# Binder swaps against a bacterial flavin reductase-like protein

A single tryptophan stands out in the loop-rich binding site of this target, a bacterial flavin reductase-like domain-containing protein.

Target sequence: MQEDWIKTLGKMTYGIYVLTSYHKEAVNGMIASWVSQISYDPLLIMAAVHPNRYSHQLIEKSGCFALHVIDRQQMEFLARFKGPDPKSKFSSVQWARGKTGCPILSECMAYLECNVIARYTPGNHTLFLGEVVGAQSFSDGTPFASLDYKGVYLGEK

Starting minibinder, 63 residues: SDILKEFDFKGYDEKYVEAFKEEANKIIKKGLTEEAKKELMDLFDKYMDDWPDSYRFLQLLSR

Structure prediction before any mutation:
Amino acid sequence: MQEDWIKTLGKMTYGIYVLTSYHKEAVNGMIASWVSQISYDPLLIMAAVHPNRYSHQLIEKSGCFALHVIDRQQMEFLARFKGPDPKSKFSSVQWARGKTGCPILSECMAYLECNVIARYTPGNHTLFLGEVVGAQSFSDGTPFASLDYKGVYLGEK
Amino acid sequence: SDILKEFDFKGYDEKYVEAFKEEANKIIKKGLTEEAKKELMDLFDKYMDDWPDSYRFLQLLSR
Repeated sequence: MQEDWIKTLGKMTYGIYVLTSYHKEAVNGMIASWVSQISYDPLLIMAAVHPNRYSHQLIEKSGCFALHVIDRQQMEFLARFKGPDPKSKFSSVQWARGKTGCPILSECMAYLECNVIARYTPGNHTLFLGEVVGAQSFSDGTPFASLDYKGVYLGEK
Repeated sequence: SDILKEFDFKGYDEKYVEAFKEEANKIIKKGLTEEAKKELMDLFDKYMDDWPDSYRFLQLLSR
């Protein structure tokens, strides 16, 4: 990919979410940003997930995912979902199964539960299209976004 | 080797960062070809589980 195009694409902004899913007893949560509402009738959310991520197979097997909106002040909470070990992530946070079976993180600003109704893989990410089947808000704050995430440290001394 | 020093691994468990760096350096020692960059991205994605950081790592490898 051309360097100037990568720099240009890097100017796009995104929300920052924790995406959770499950298969049977297995669970995971990942930090995701290629997420958007794409319909309001029916209510549809698109989440793009790379096939090499553990969450990809969980979503495929359960047919569900949940998205958590994180307050911009919750960087330490968000950081708990970094890394490869689902057990360590979920042992350090308060969570329970939602109506879809997906892990719901009670320490979030809001969450959405989705049933997958379609998927497309036009490039190197699967676009999971999920119909919203549950939604809850817990607090009024400022959602975490890409401008709040420390992506500007590349190239600094 | 030195390219990995330019990335900020703040917030990650250090044992996983060190495991990633060990495997990544083996790939880099073979030469930083386009194939090696793809391998490094696959490795990063599996170890970090953080899509925004994966994009930042891609930007670093694309210089």

All structures here are modelled, and every effect on binding is predicted from those models rather than measured. Each round makes its swaps in the binder, starting from the best design so far.

## Round 1

Binder G11, in a loop, only grazes target A79 and K82. What does G11→F do?

Result: The design is predicted to bind better, and the swap is kept. F11 rests against target M75, E76, A79 and K82, probably covering surface that glycine leaves open. Binder W51 also adjusts, trading its hydrogen bond to target H125 for packing.

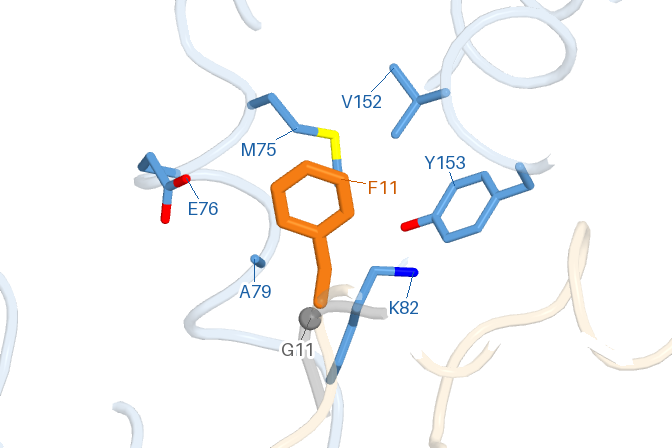
G11→F, with the old residue gray, the new one orange, and target residues including M75, E76, A79 and K82 blue. Only one of the repeated predictions is pictured each time, with dashes for its possible hydrogen bonds; only those that persist from model to model count as bonds in the text.

## Round 2

Binder D45, in helix 3, hydrogen-bonds to target N52 and forms a salt bridge with target R53. How does D45→K fare?

Result: Predicted affinity is far lower, and D45 stays. No reliable binding pose emerges, plausibly because lysine brings a positive charge up against the target's arginine.

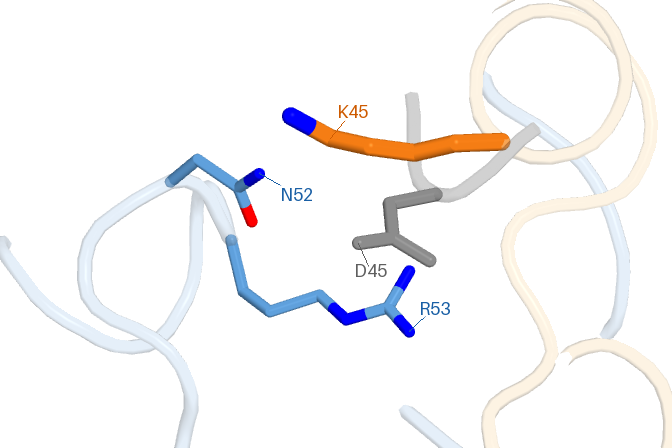
D45→K beside target N52 and R53.

## Round 3

Binder F11 covers the target patch around A79. Binder loop residue D50 touches target I31, hydrogen-bonds to Y149 and pairs with K82. What follows from F11→W/D50→K?

Result: The pair is predicted to destabilize the complex severely and is dropped. The binder cannot be placed with confidence. Repulsion from target K82 is a reasonable suspect, although the larger ring may also contribute.

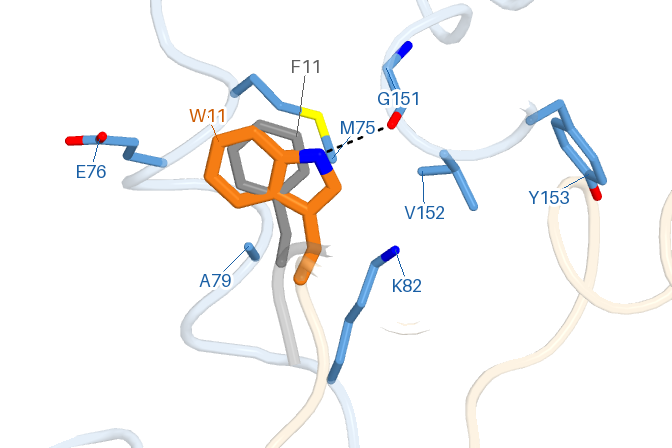
F11→W near target M75, E76, A79 and K82.

## Round 4

Binder D53, in helix 4, forms a salt bridge with target K82. What happens with D53→E?

Result: This variant is predicted to bind far worse, so D53 remains. Its pose is uncertain. Glutamate keeps the charge but adds a methylene group, which suggests that the reach of this side chain matters.

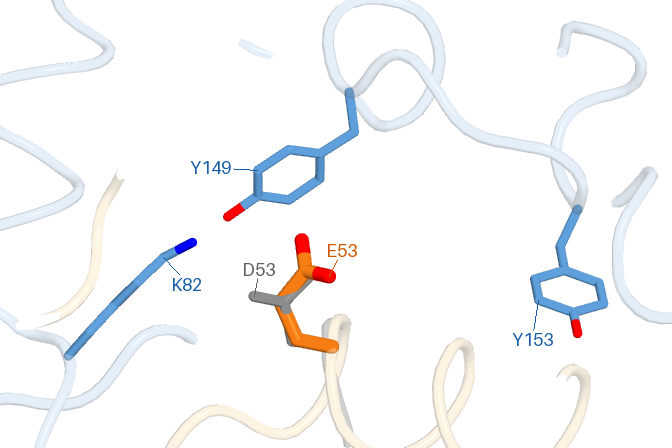
D53→E with target K82, Y149 and Y153.

## Round 5

Binder loop residue M48 shares a backbone-to-backbone hydrogen bond with target G83. What is the effect of M48→F?

Result: Predicted affinity falls steeply, and the swap is discarded. There is no dependable pose. Phenylalanine could make the same backbone bond, so that contact does not explain the loss; perhaps a rigid ring fits less easily than flexible methionine.

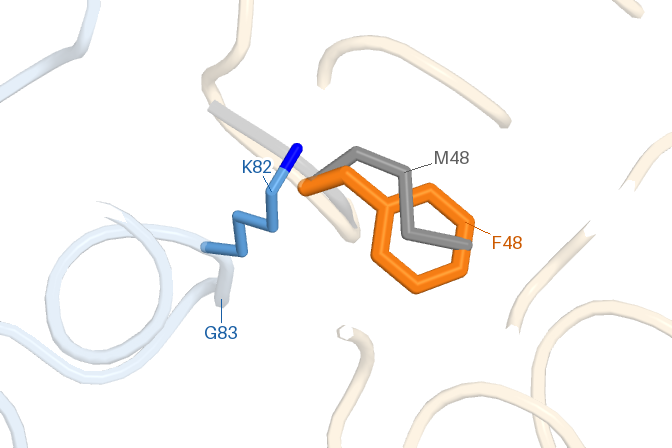
M48→F beside target K82 and G83.

## Round 6

Binder M48 bonds to the backbone of target G83, while binder R56, in helix 4, brushes target K150 and Y153. How does M48→F/R56→K compare?

Result: It is predicted to bind far worse, and neither swap is kept. Again no clear pose forms. M48→F alone has this effect, so little can be learned about lysine at position 56.

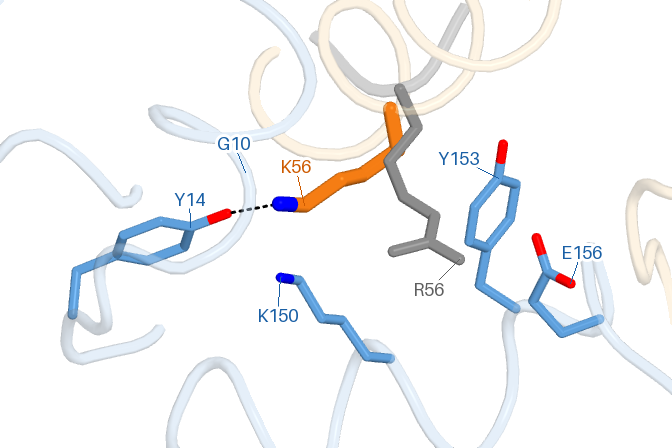
R56→K near target Y14, K150 and Y153.

## Round 7

Binder loop residue D49 forms salt bridges with target R53 and K89, hydrogen-bonds to N28 and the I31 backbone, and touches M30. Binder P52, in helix 4, nestles among target I16, I31, A32, S33 and Y149. What does D49→L/P52→S do?

Result: Predicted affinity is much lower, and both swaps are dropped. The bound arrangement is unresolved. Leucine cannot form salt bridges, and serine lacks proline's rigid nonpolar ring, so either could be responsible.

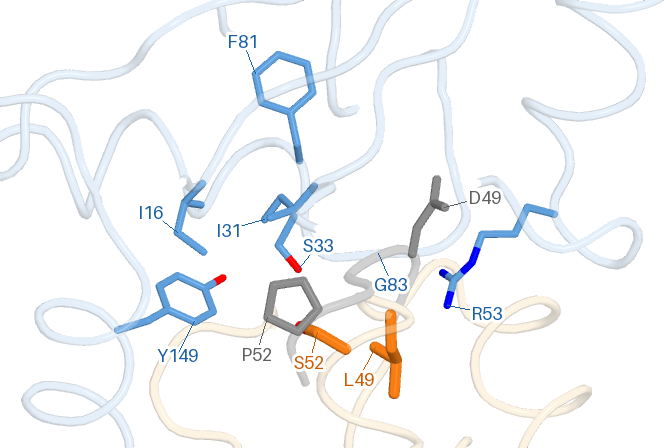
D49→L/P52→S laid onto the earlier design's pose, among target I16, I31, S33, R53 and Y149.

## Round 8

Binder S54, in helix 4, hydrogen-bonds to target R53. What comes of S54→Y?

Result: The swap is predicted to destabilize the complex greatly, and serine stays. No trustworthy pose is found. Tyrosine carries its hydroxyl at the end of a large ring, probably too far out to replace serine's.

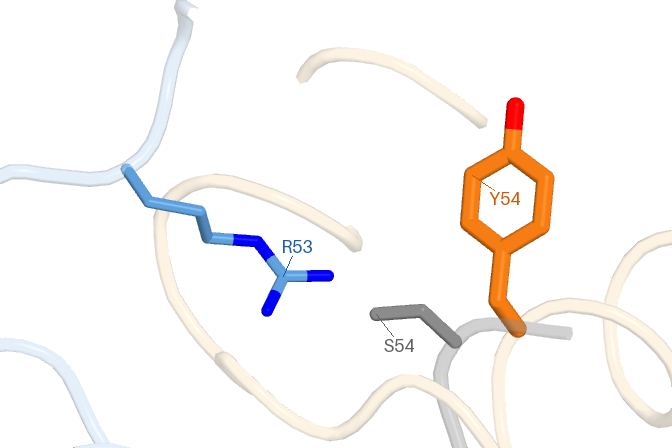
S54→Y beside target R53.

## Round 9

The ring of binder P52 meets target I16, I31, A32, S33 and Y149. How does P52→I perform?

Result: The variant is predicted to bind worse and is set aside. I52 still reaches target I16 and Y149 but loses I31, A32 and S33. Binder D49 and D50 also lose hydrogen bonds, suggesting that proline helps shape the preceding loop.

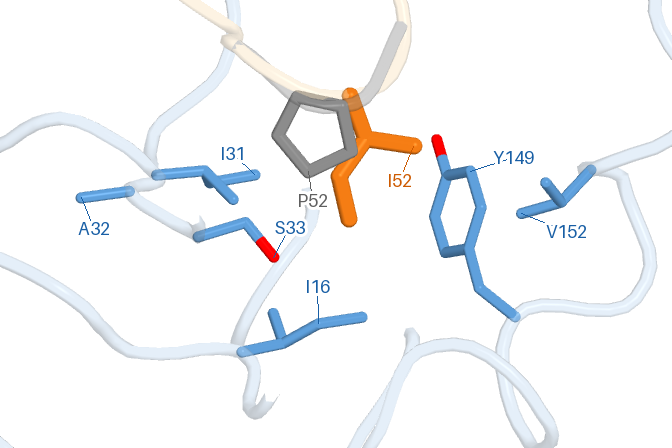
P52→I among target I16, I31, A32, S33 and Y149.

## Round 10

Binder L58, in helix 4, makes no consistent contact with the target. What does L58→E do?

Result: Predicted affinity is about the same, and leucine is retained. E58 finds no steady partner either. Despite small contact changes nearby, the added charge probably lies too far from the target to matter in this pose.

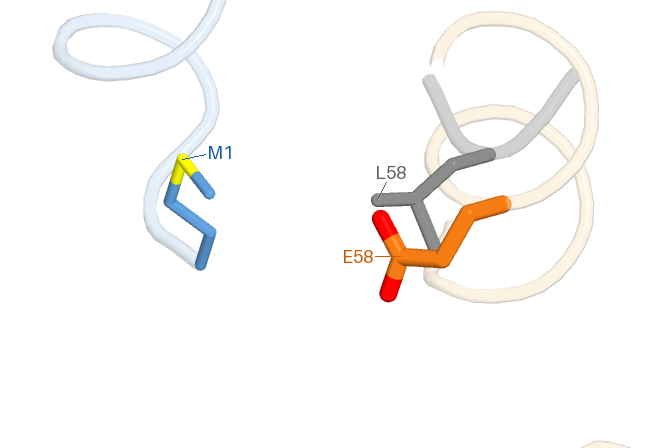
L58→E with target M1.

## Round 11

Binder Y16, in helix 2, leans on target P84, and binder S54 hydrogen-bonds to target R53. What happens with Y16→E/S54→L?

Result: The design is predicted to bind much worse, so neither swap carries forward. It has no well-defined pose. Losing aromatic packing against proline could hurt, as could replacing a small hydrogen-bonding group with hydrocarbon; this round cannot separate them.

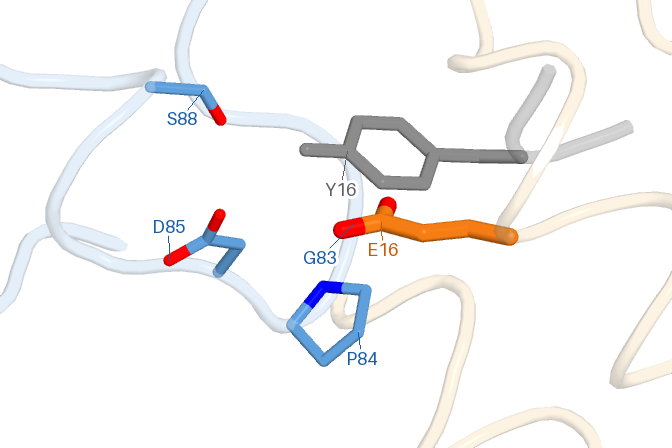
Y16→E near target G83, P84 and D85.

## Round 12

Binder D53 pairs its charge with target K82. What is the effect of D53→L?

Result: A large drop in predicted affinity leaves D53 in place. No convincing pose emerges. Leucine branches much as aspartate does but offers neither charge nor side-chain hydrogen bonds, so shape alone seems insufficient.

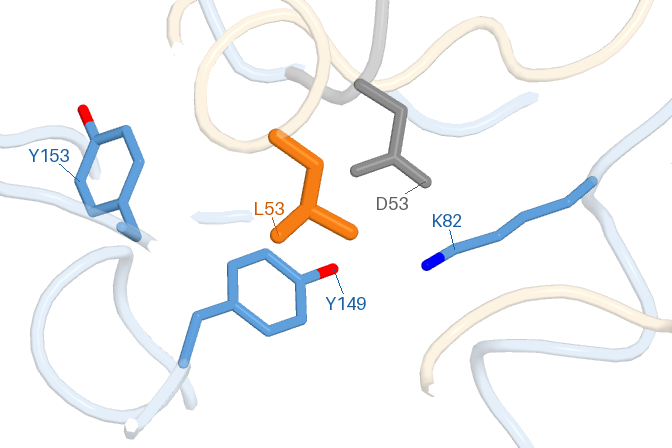
D53→L with target K82, Y149 and Y153.

## Round 13

Binder D45 lies against target N52 and R53, with a hydrogen bond to the former and a salt bridge to the latter. How does D45→Q fare?

Result: The swap is predicted to stabilize the complex greatly, making this the best design so far. The pose shifts: Q45 packs against target H50, and its backbone hydrogen-bonds to target R53. Binder Y12 and Y16 gain contact with target G83 and D85, respectively, while binder M48 loses its bond to G83.

The salt bridge thus appears dispensable. Neutral glutamine may allow a better overall fit without the repulsion suspected for lysine.

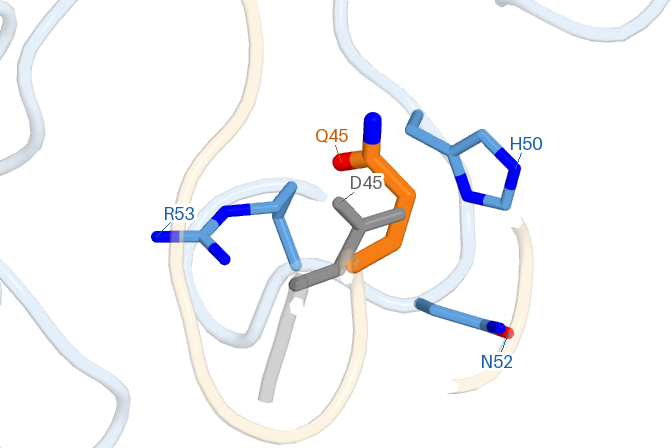
D45→Q beside target H50, N52 and R53.

## Round 14

Binder F11 now sits against target M75, A79 and K82. What does F11→L do?

Result: Predicted affinity is lower, and the swap is not kept. L11 retains target A79 and K82 but loses M75, probably because it covers less of this patch than the ring does.

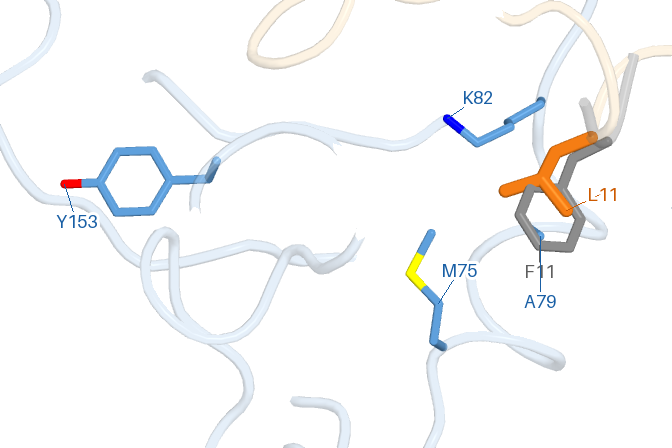
F11→L near target M75, A79 and K82.

## Round 15

Binder loop residue F7 has no lasting contact with the target. What follows from F7→L?

Result: Predicted binding is essentially unchanged, and F7 stays. Leucine likewise makes no steady contact, consistent with a mild hydrophobic exchange outside the interface.

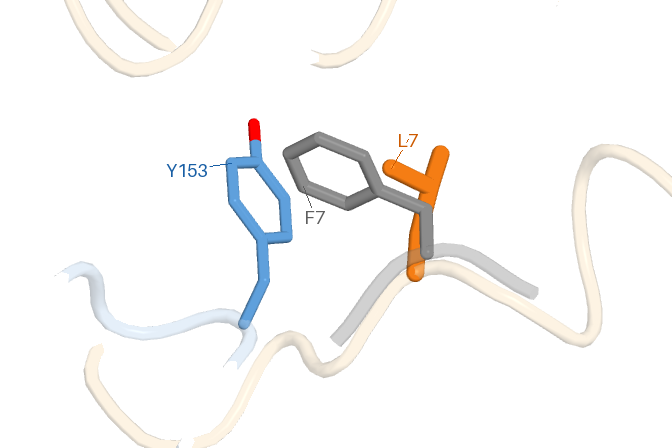
F7→L with target Y153.

## Round 16

Binder D49 now forms a salt bridge with target R53, touches K82 and hydrogen-bonds to the G83 backbone. Binder S62, in helix 4, skims target M1, E3 and I6. How does D49→L/S62→Y perform?

Result: The pair is predicted to bind far worse and is discarded. L49 packs against target I31 and K82, and Y62 against target M1 and I6. Losing aspartate's polar bonds is a likely cause and would fit round 7, though D49→L is not isolated in either round.

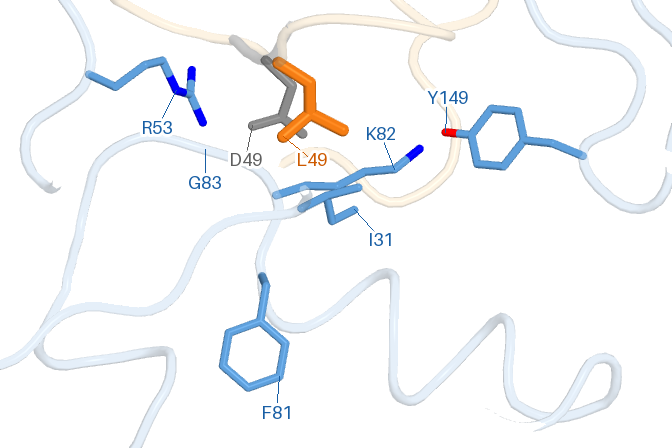
D49→L among target I31, R53, K82 and G83.

## Round 17

Binder F11 contacts target M75, A79 and K82, while binder S62 scarcely reaches target M1, E3 and I6. What does F11→G/S62→N do?

Result: Predicted affinity is higher, and both swaps enter the best design so far. G11 only grazes target K82, while N62 settles against target I6. The backbone of binder K10 gains a hydrogen bond to target K82, and binder E34 gains one to the backbone of target M1.

These contacts may outweigh the loss of a ring that helped earlier. Neither swap can be credited alone.

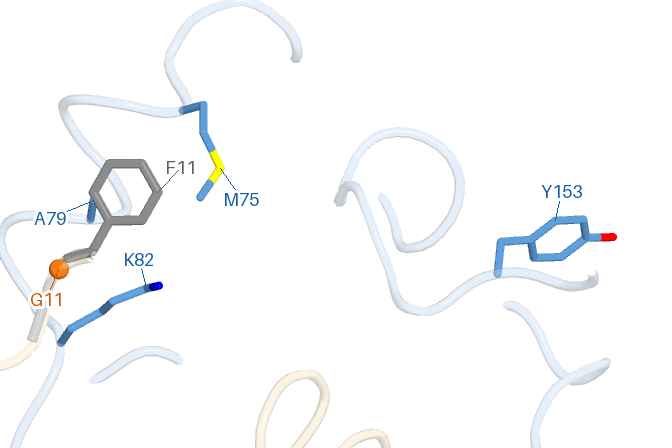
F11→G near target M75, A79 and K82.

## Round 18

Binder loop residue W51 packs against target Y14 and W34, and its backbone hydrogen-bonds to target S33. What comes of W51→Q?

Result: The swap is predicted to destabilize the complex, so tryptophan stays. Q51 touches target M30 and A32 and hydrogen-bonds to the target backbone at I31, S33, W34 and A48. These bonds apparently do not repay the lost aromatic packing, and binder K10 and E34 also lose their new hydrogen bonds.

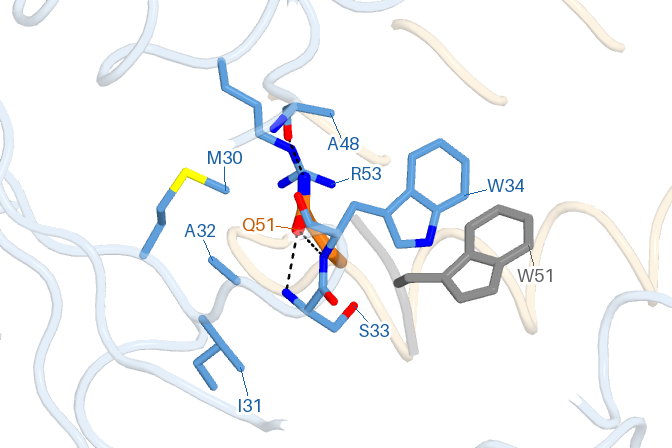
W51→Q among target M30, I31, A32, S33, W34 and A48.

## Round 19

Binder D53 pairs with target K82 and both touches and hydrogen-bonds to target Y149. Binder R56 rests on target V152. How does D53→N/R56→V compare?

Result: The variant is predicted to bind worse and is not kept. N53 preserves the contacts with target Y149 but loses the salt bridge, while the shorter V56 hardly reaches target G151 and V152. Either loss could account for the decline.

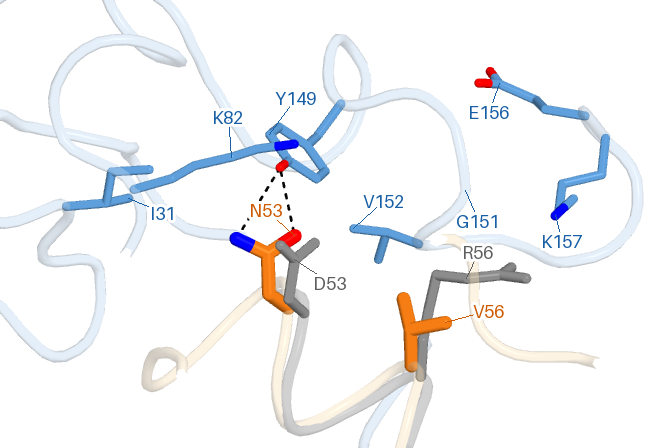
D53→N/R56→V with target K82, Y149, G151 and V152.

## What this target wants from a binder

The best design overall comes from round 17 and is predicted to bind far better than the start. With position 11 back to glycine, its net changes are D45→Q/S62→N.

Final sequence: SDILKEFDFKGYDEKYVEAFKEEANKIIKKGLTEEAKKELMDLFQKYMDDWPDSYRFLQLLNR

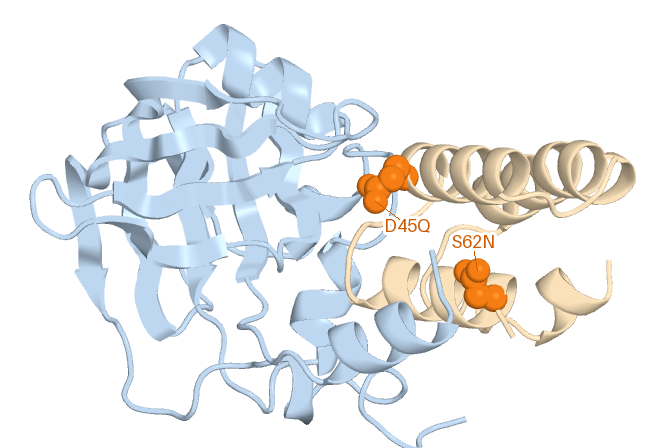
The whole final complex, with the target pale blue, the binder pale orange, and the changed side chains Q45 and N62 as orange spheres.

The predictions favor an interface centred on binder positions 45 to 54. Neutral, polar glutamine suits position 45, beside target H50 and R53. Aspartates at 49 and 53 meet the positive charges of target R53 and K82, although the evidence for 49 comes from paired swaps. Binder W51 supplies an aromatic surface for target Y14 and W34, and binder P52 a compact ring for target I16 and Y149. Flexible methionine is preferred at 48, and small, polar serine at 54.

Other preferences are less certain. Binder Y16, D50 and R56 seem worth keeping, but they change only alongside other residues. At position 11, phenylalanine beats glycine and leucine in single swaps, yet glycine combined with N62 has higher predicted affinity still. Positions 7 and 58 tolerate the swaps tried.

The predictions argue against a positive charge at binder position 45, aromatic bulk at 48 or 54, a longer or nonpolar side chain at 53, and trading the rings at 51 and 52 for glutamine and isoleucine, respectively.